The binder covers a patch of a Rid family hydrolase from Rhodococcus hoagii made up of a short helix near the N-terminus, the stretch of chain leading into it, and a separate loop. It is a 69-residue minibinder that meets this surface with its first and third helices.

Target sequence: MSVPVIPAGMEHVYLHWHIAPAVRAGNFVICSGVLGQHPDGTVPSDPAAQFVLAFENLERVLAAAGAVLAQVVELVTFHTDLEGDLGSFTTIKEQFIRQPYPAWTAVGVTRLGAGSIVPPRVEMKATAYLVDTPWPLSSTP

Starting binder: QRFKDLSKDEQDRVMKRIVRLARQRVALIYKGKTGSKRYKRLDKAYKKLIKLFESAEEYSRNYSKYAAQ

The two are predicted to dock like this:
């Protein structure tokens, strides 16, 4: 049985757009893609600020499911300028993603988002695994 | 009337009510109560208020602004 994960402030995404920000299915949290955008839909013009915001937005969705970035086991990123952005994106990703590293696929795409004055450069789709038994450091009281 | 034509104070009251109704519906979703009379009443009230907006984009932008706390 799966349960929708609806962060505070994203109720309209579920209720109006019929998109679950994430779904909890057993021990997995399966997230819809997140963009590096502010709540009003605006996108930072600085690519680095946009990438940071994308990870922060992902953190917010995961937190609503009781998860953290360290529990992400698979990350798929979609980039409108993969060749140009990959170096800077990877540098910022290292600020957020530590060992154990998730499986990661990066894909170039033509366009993300719709109608934004500053178009999104990245979309991130994550899957997290909720059982916190880190290898080989598993220990809980 | 339209949401854009309301005074600032009225806009604030409308948005706070929309967010409250949405959050109450989400709480009922988590309880498995989407078939309840209360859920249906909240849904009707929510949809009535949404009609004040000229577009889904206008509604979504305002919702995100007021609910981001």
């Amino acid at each position: 049985m799966s349960v929708p994960v609806i962060p505070a402030g994203m109720e309209h995404v579920y209720l109006h757009w019929h998109i679950a920000p994430a779904v909890r299915a057993g021990n997995f949290v399966i997230c819809s893609g997140v963009l590096g955008q502010h709540p009003d839909g605006t996108v930072p013009s600085d690519p680095a600020a946009q990438f940071v915001l994308a990870f922060e937005n992902l953190e917010r969705v995961l937190a609503a499911a009781g998860a953290v970035l360290a529990q992400v086991v698979e990350l798929v990123t979609f980039h409108t300028d993969l060749e140009g952005d990959l170096g800077s994106f990877t540098t910022i990703k290292e600020q957020f993603i530590r060992q154990p590293y998730p499986a990661w696929t990066a894909v170039g795409v033509t366009r993300l988002g719709a109608g934004s004055i500053v178009p999104p450069r990245v979309e991130m789709k994550a899957t997290a695994y909720l059982v916190d038994t880190p290898w080989p450091l598993s220990s809980t009281p | 009337q339209r949401f854009k034509d309301l005074s600032k104070d009225e806009q604030d009251r409308v948005m706070k009510r929309i967010v409250r109704l949405a959050r109450q519906r989400v709480a009922l979703i988590y309880k498995g109560k989407t078939g309840s009379k209360r859920y249906k009443r909240l849904d009707k009230a929510y949809k009535k208020l949404i009609k004040l907006f000229e577009s889904a984009e206008e509604y979504s932008r305002n919702y995100s602004k007021y609910a981001a706390q």

The target's helix presents Glu11, His12, Tyr14, Leu15, His16 and Trp17, while its loops supply Ile6, Gly9, Pro39 and Asp40. All structures and binding outcomes here are a model's predictions, not measurements. Each mutant is made from the baseline, meaning the best design so far, and compared with it.

## Ala22→Glu

Ala22, in the binder's first helix, rests against target Glu11. The predicted consequence of Ala22→Glu is weakened binding, and the edit is dropped. The mutant cannot be placed reliably on the target. A longer, acidic side chain may both crowd and repel Glu11.

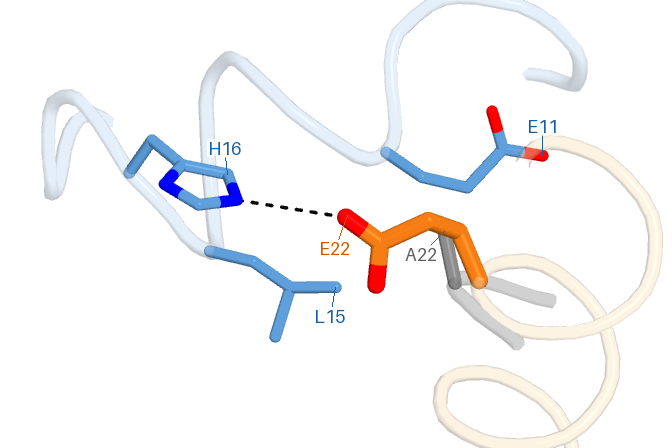
Ala22→Glu, with the old side chain in gray, the new one in orange, and target Glu11, Leu15 and His16 in blue. Throughout, dashed lines are the polar contacts of just the one model drawn; some don't hold up in repeat predictions, and the text doesn't count them.

## Arg61→Asn

Arg61, in the binder's third helix, lies against target Asp40. With asparagine in its place, predicted binding is far weaker than for the baseline, so arginine stays. The new contacts are uncertain, but a short, neutral side chain may lose both reach and attraction toward the acidic loop residue.

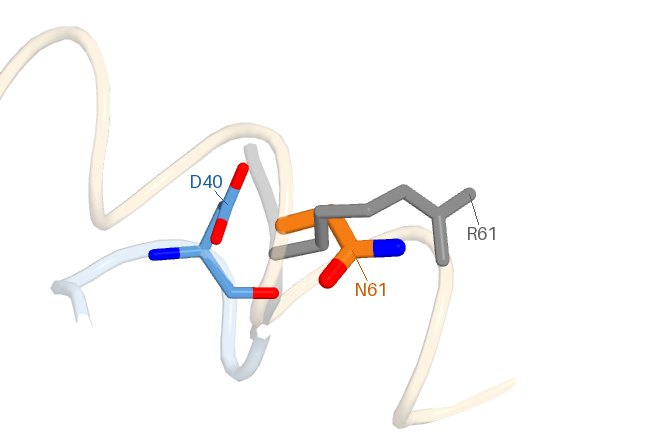
Arg61→Asn overlaid on the baseline pose, beside target Asp40.

## Ala22→Tyr

This edit puts a phenol ring where the binder's alanine touches target Glu11. Modeling suggests that it greatly loosens binding relative to the baseline, which stands. No dependable pose emerges, possibly because the ring cannot fit a space suited to a methyl group.

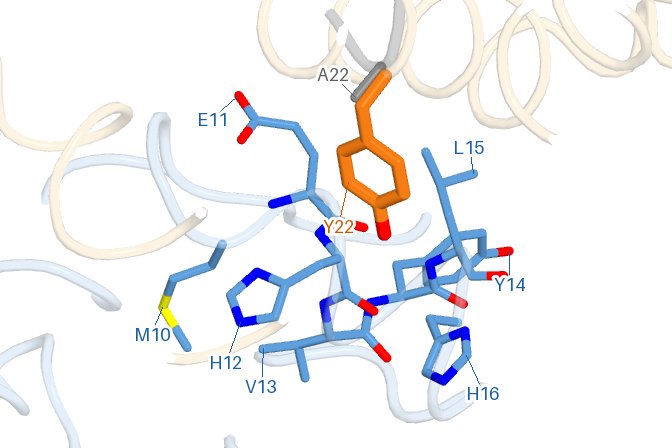
Ala22→Tyr overlaid on the baseline pose, with target residues Met10 through His16.

## Tyr59→Arg

Tyr59, in the binder's third helix, packs against target His12 and His16. With arginine there, the binder is predicted to underperform the baseline by a wide margin, and tyrosine is retained. The mutant's placement is unresolved. A flexible, charged chain is probably a poor substitute for an aromatic face against the histidines.

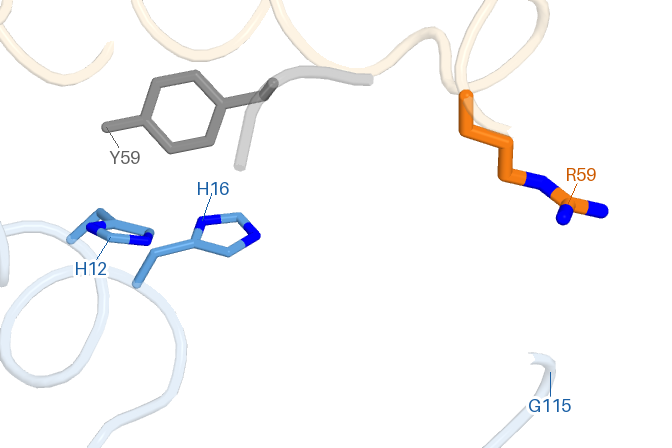
Tyr59→Arg overlaid on the baseline pose, with target His12, His16 and Gly115.

## Val26→Ala

Val26, in the binder's first helix, contacts target Ile6 and Glu11. After Val26→Ala, the binder is expected to bind much more loosely, so the edit is discarded. There is no trustworthy complex to inspect, but removing valine's methyl branches plausibly leaves a gap beside Ile6.

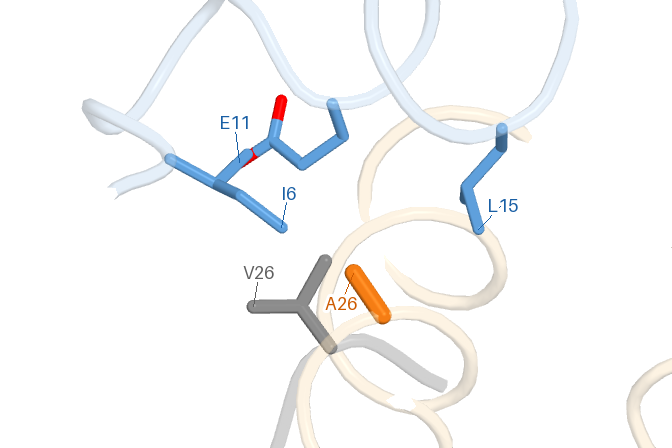
Val26→Ala overlaid on the baseline pose, with target Ile6, Glu11 and Leu15.

## Tyr30→Lys

Tyr30, in the binder's first helix, hydrogen-bonds to the backbone of target Ile6. The lysine mutant is predicted to be a looser binder than the baseline and is set aside. Its pose is uncertain. Lysine can donate hydrogen bonds, but may not position its donor as firmly as a ring holds a hydroxyl.

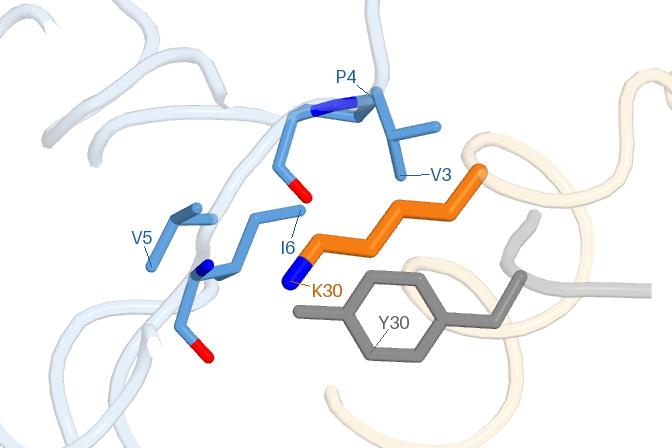
Tyr30→Lys overlaid on the baseline pose, with target Val3, Pro4, Val5 and Ile6.

## Tyr63→Ser

Tyr63, in the binder's third helix, lies across target Gly9, Glu11 and His12 and hydrogen-bonds to Glu11. The computed consequence of Tyr63→Ser is greatly weakened binding, so tyrosine stays. The model finds no convincing pose. Serine keeps a hydroxyl, but presumably lacks the reach and surface that the ring provides.

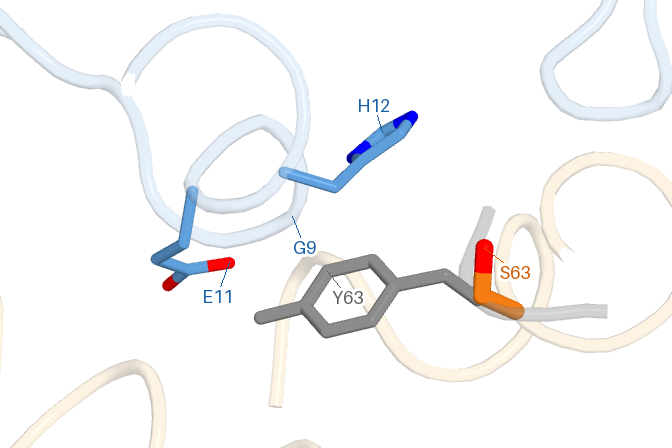
Tyr63→Ser overlaid on the baseline pose, with target Gly9, Glu11 and His12.

## Tyr59→Gln

Here an amide replaces the binder ring that rests on target His12 and His16. With Tyr59→Gln in place, modeled binding is much weaker than for the baseline, which is kept. The contacts cannot be assigned reliably. Since glutamine is neutral, loss of tyrosine's packing seems a better explanation at this position than charge alone.

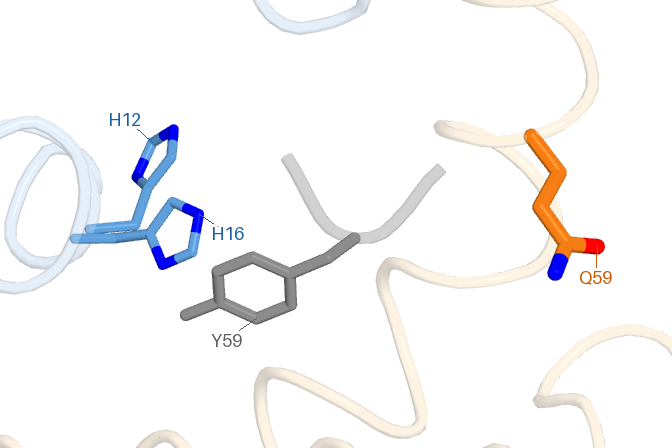
Tyr59→Gln overlaid on the baseline pose, with target His12 and His16.

## Ala22→Phe

The binder's alanine next to target Glu11 becomes a nonpolar aromatic residue. The model suggests that this loosens binding sharply, and alanine remains. No clear pose results. Acidic, polar aromatic and nonpolar aromatic replacements all lose ground, which points to size as the shared problem.

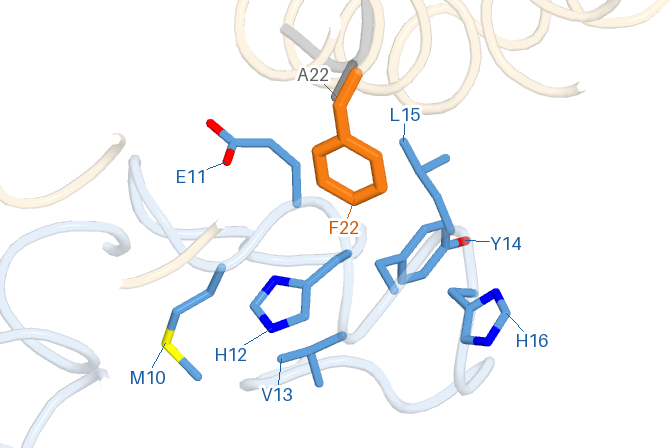
Ala22→Phe overlaid on the baseline pose, with target residues Met10 through His16.

## Val26→Leu

This edit lengthens the binder's hydrophobic side chain against target Ile6 and Glu11. With leucine in place, the binder is predicted to underperform the baseline, so valine is kept. The new packing is uncertain. Together with the alanine mutant, this suggests a site fitted to valine's shape, where extra bulk costs less than lost bulk.

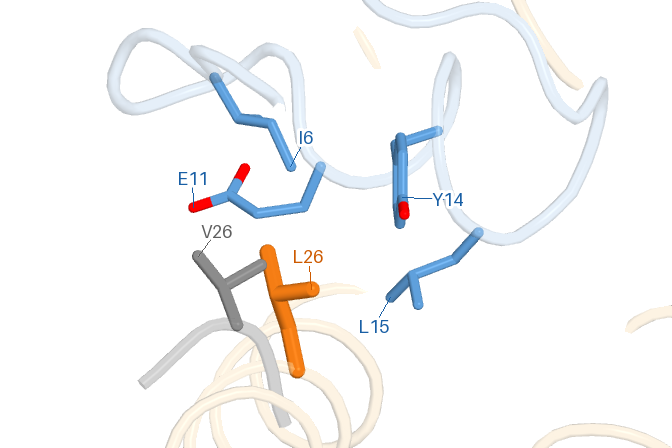
Val26→Leu, with target Ile6, Glu11, Tyr14 and Leu15.

## Tyr59→His

A smaller ring replaces the binder's tyrosine against target His12 and His16. After Tyr59→His, the binder is expected to bind far more loosely, and the baseline is unchanged. The mutant has no well-defined placement. Aromaticity alone appears insufficient, so tyrosine's size and shape may be what arginine, glutamine and histidine all lack.

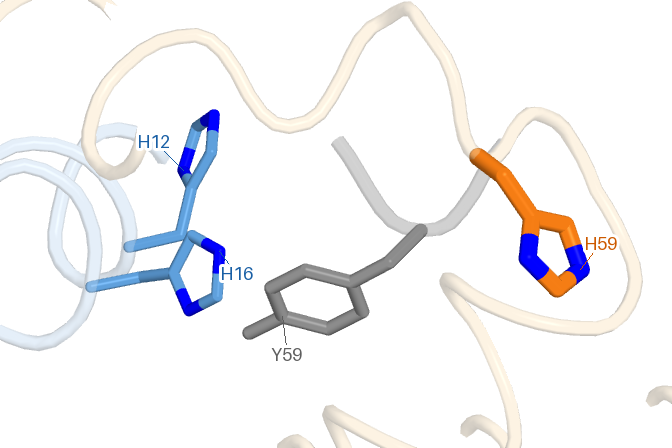
Tyr59→His overlaid on the baseline pose, with target His12 and His16.

## Arg23→Asp

Arg23, in the binder's first helix, packs against target Glu11 and forms a salt bridge with it. The aspartate mutant is computed to be a much looser binder than the baseline and is dropped. Its pose is unreliable, but reversing the charge probably turns attraction to Glu11 into repulsion.

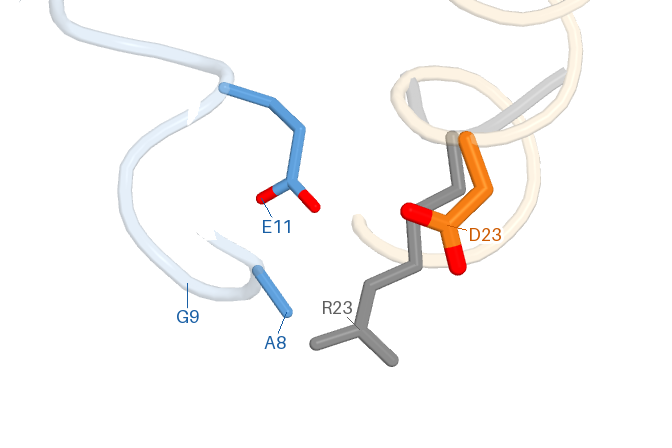
Arg23→Asp overlaid on the baseline pose, with target Ala8, Gly9 and Glu11.

## Arg23→His

Histidine replaces the same binder arginine, the salt-bridge partner of target Glu11. The predicted consequence is strengthened binding, and this mutant becomes the baseline. His23 packs against Glu11 and hydrogen-bonds to it, so the salt bridge appears dispensable. A compact donor may serve the carboxylate with less flexibility than arginine and without aspartate's repulsion.

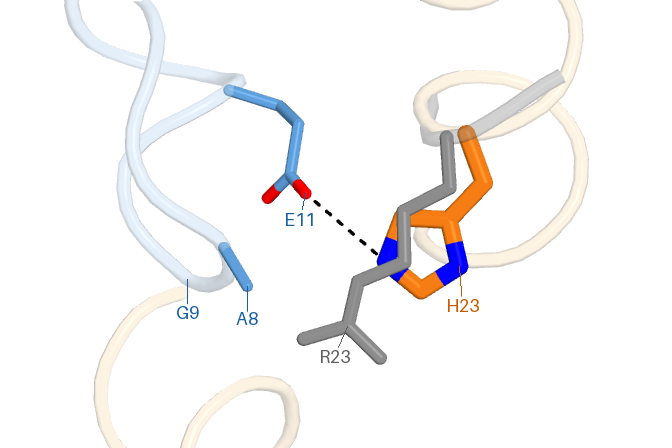
Arg23→His, with target Ala8, Gly9 and Glu11.

## Arg25→Met

Arg25, in the binder's first helix, leans on target Leu15. With methionine in its place, predicted binding is stronger than for the baseline, and the edit is carried forward alongside His23. Met25 touches the same leucine. It likely suits this nonpolar partner by offering a long side chain without a charged tip.

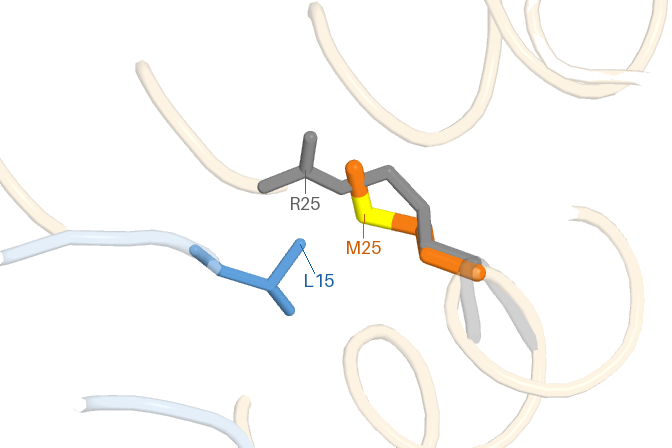
Arg25→Met beside target Leu15.

## Met25→Asn

The binder's new methionine, in contact with target Leu15, is changed to asparagine. The modeled complex suggests that this greatly loosens binding versus the baseline, so Met25 stays. Asn25 still touches Leu15, but its short, polar side chain probably offers less hydrophobic surface than either methionine or the stem of arginine.

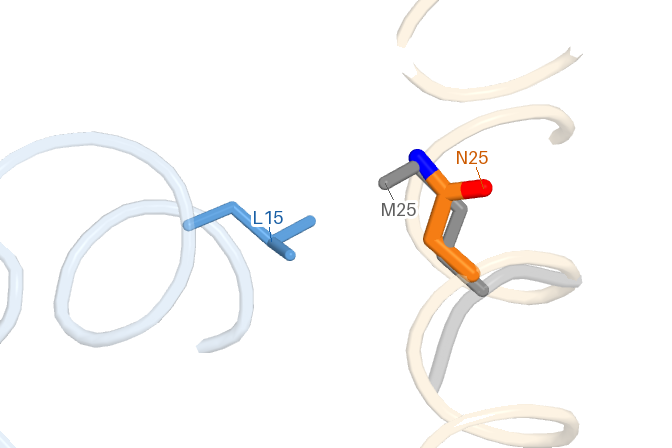
Met25→Asn beside target Leu15.

## Ala56→Gly

Ala56, in the binder's third helix, sits against target Trp17. With glycine there, the binder is predicted to outperform the baseline, and the edit joins His23 and Met25. Gly56 only grazes target His16 and Trp17, so the contacts do not explain the gain. Glycine usually costs helix stability, though removing the methyl group might let neighboring residues settle better.

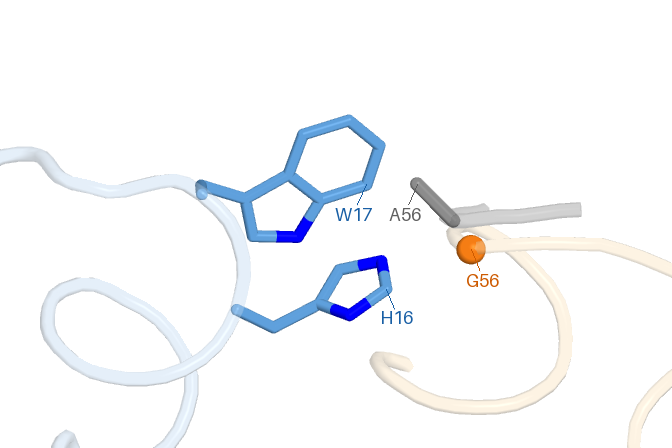
Ala56→Gly, with target His16 and Trp17.

## Ser60→Pro

Ser60, in the binder's third helix, hydrogen-bonds to target Trp17. The proline mutant is predicted to be a far looser binder than the baseline and is not kept. Pro60 rests against target His12 and Trp17, but the hydrogen bond is gone. Proline also lacks a backbone NH and may distort the helix, and either effect could account for the loss.

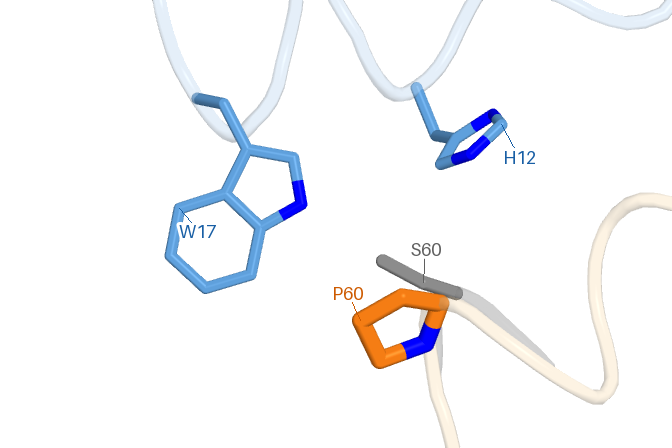
Ser60→Pro, with target His12 and Trp17.

## The resulting design

The best design carries Arg23→His + Arg25→Met + Ala56→Gly. It is predicted to bind far better than the starting binder, with a confidently modeled interface.

Final binder: QRFKDLSKDEQDRVMKRIVRLAHQMVALIYKGKTGSKRYKRLDKAYKKLIKLFESGEEYSRNYSKYAAQ

In this complex, Tyr46 of the binder's second helix also contacts target Leu15. Binder Arg61 and Ala68 no longer figure among the contacts, which leaves the reason for the Arg61→Asn result in doubt.

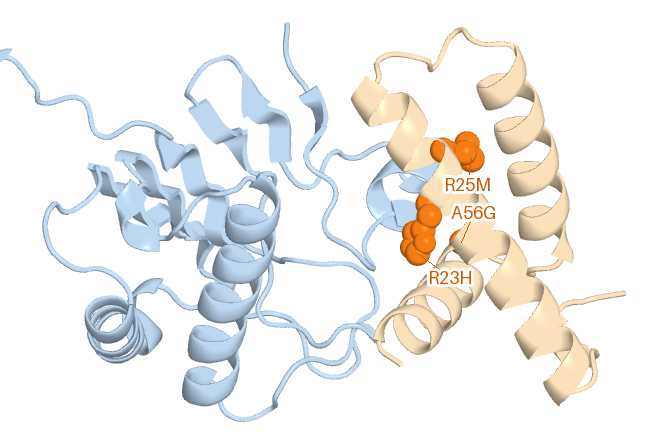
The final complex, with the target in pale blue, the binder in pale orange, and side chains that differ from the start as orange spheres.

## What this target wants

The predictions favor a binder that surrounds target Glu11 with close packing and hydrogen-bond donors, here His23 and Tyr63, and meets target Leu15 with a long nonpolar side chain such as Met25. They also favor a small alanine at binder position 22, valine at 26, tyrosine at 59 against the target's histidines, and hydrogen bonds from Tyr30 to the target's Ile6 backbone and from Ser60 to target Trp17. Glycine is preferred to alanine at 56, and arginine to asparagine at 61, for less certain reasons. Binder Ile29, Ser64 and Ala67 also contact the target but are untested.

On the same predictions, the things to avoid in the binder are bulk at 22, acidic residues facing target Glu11, a shorter or longer side chain at 26, a short polar one at 25, proline at 60, and loss of the tyrosines at 30, 59 and 63.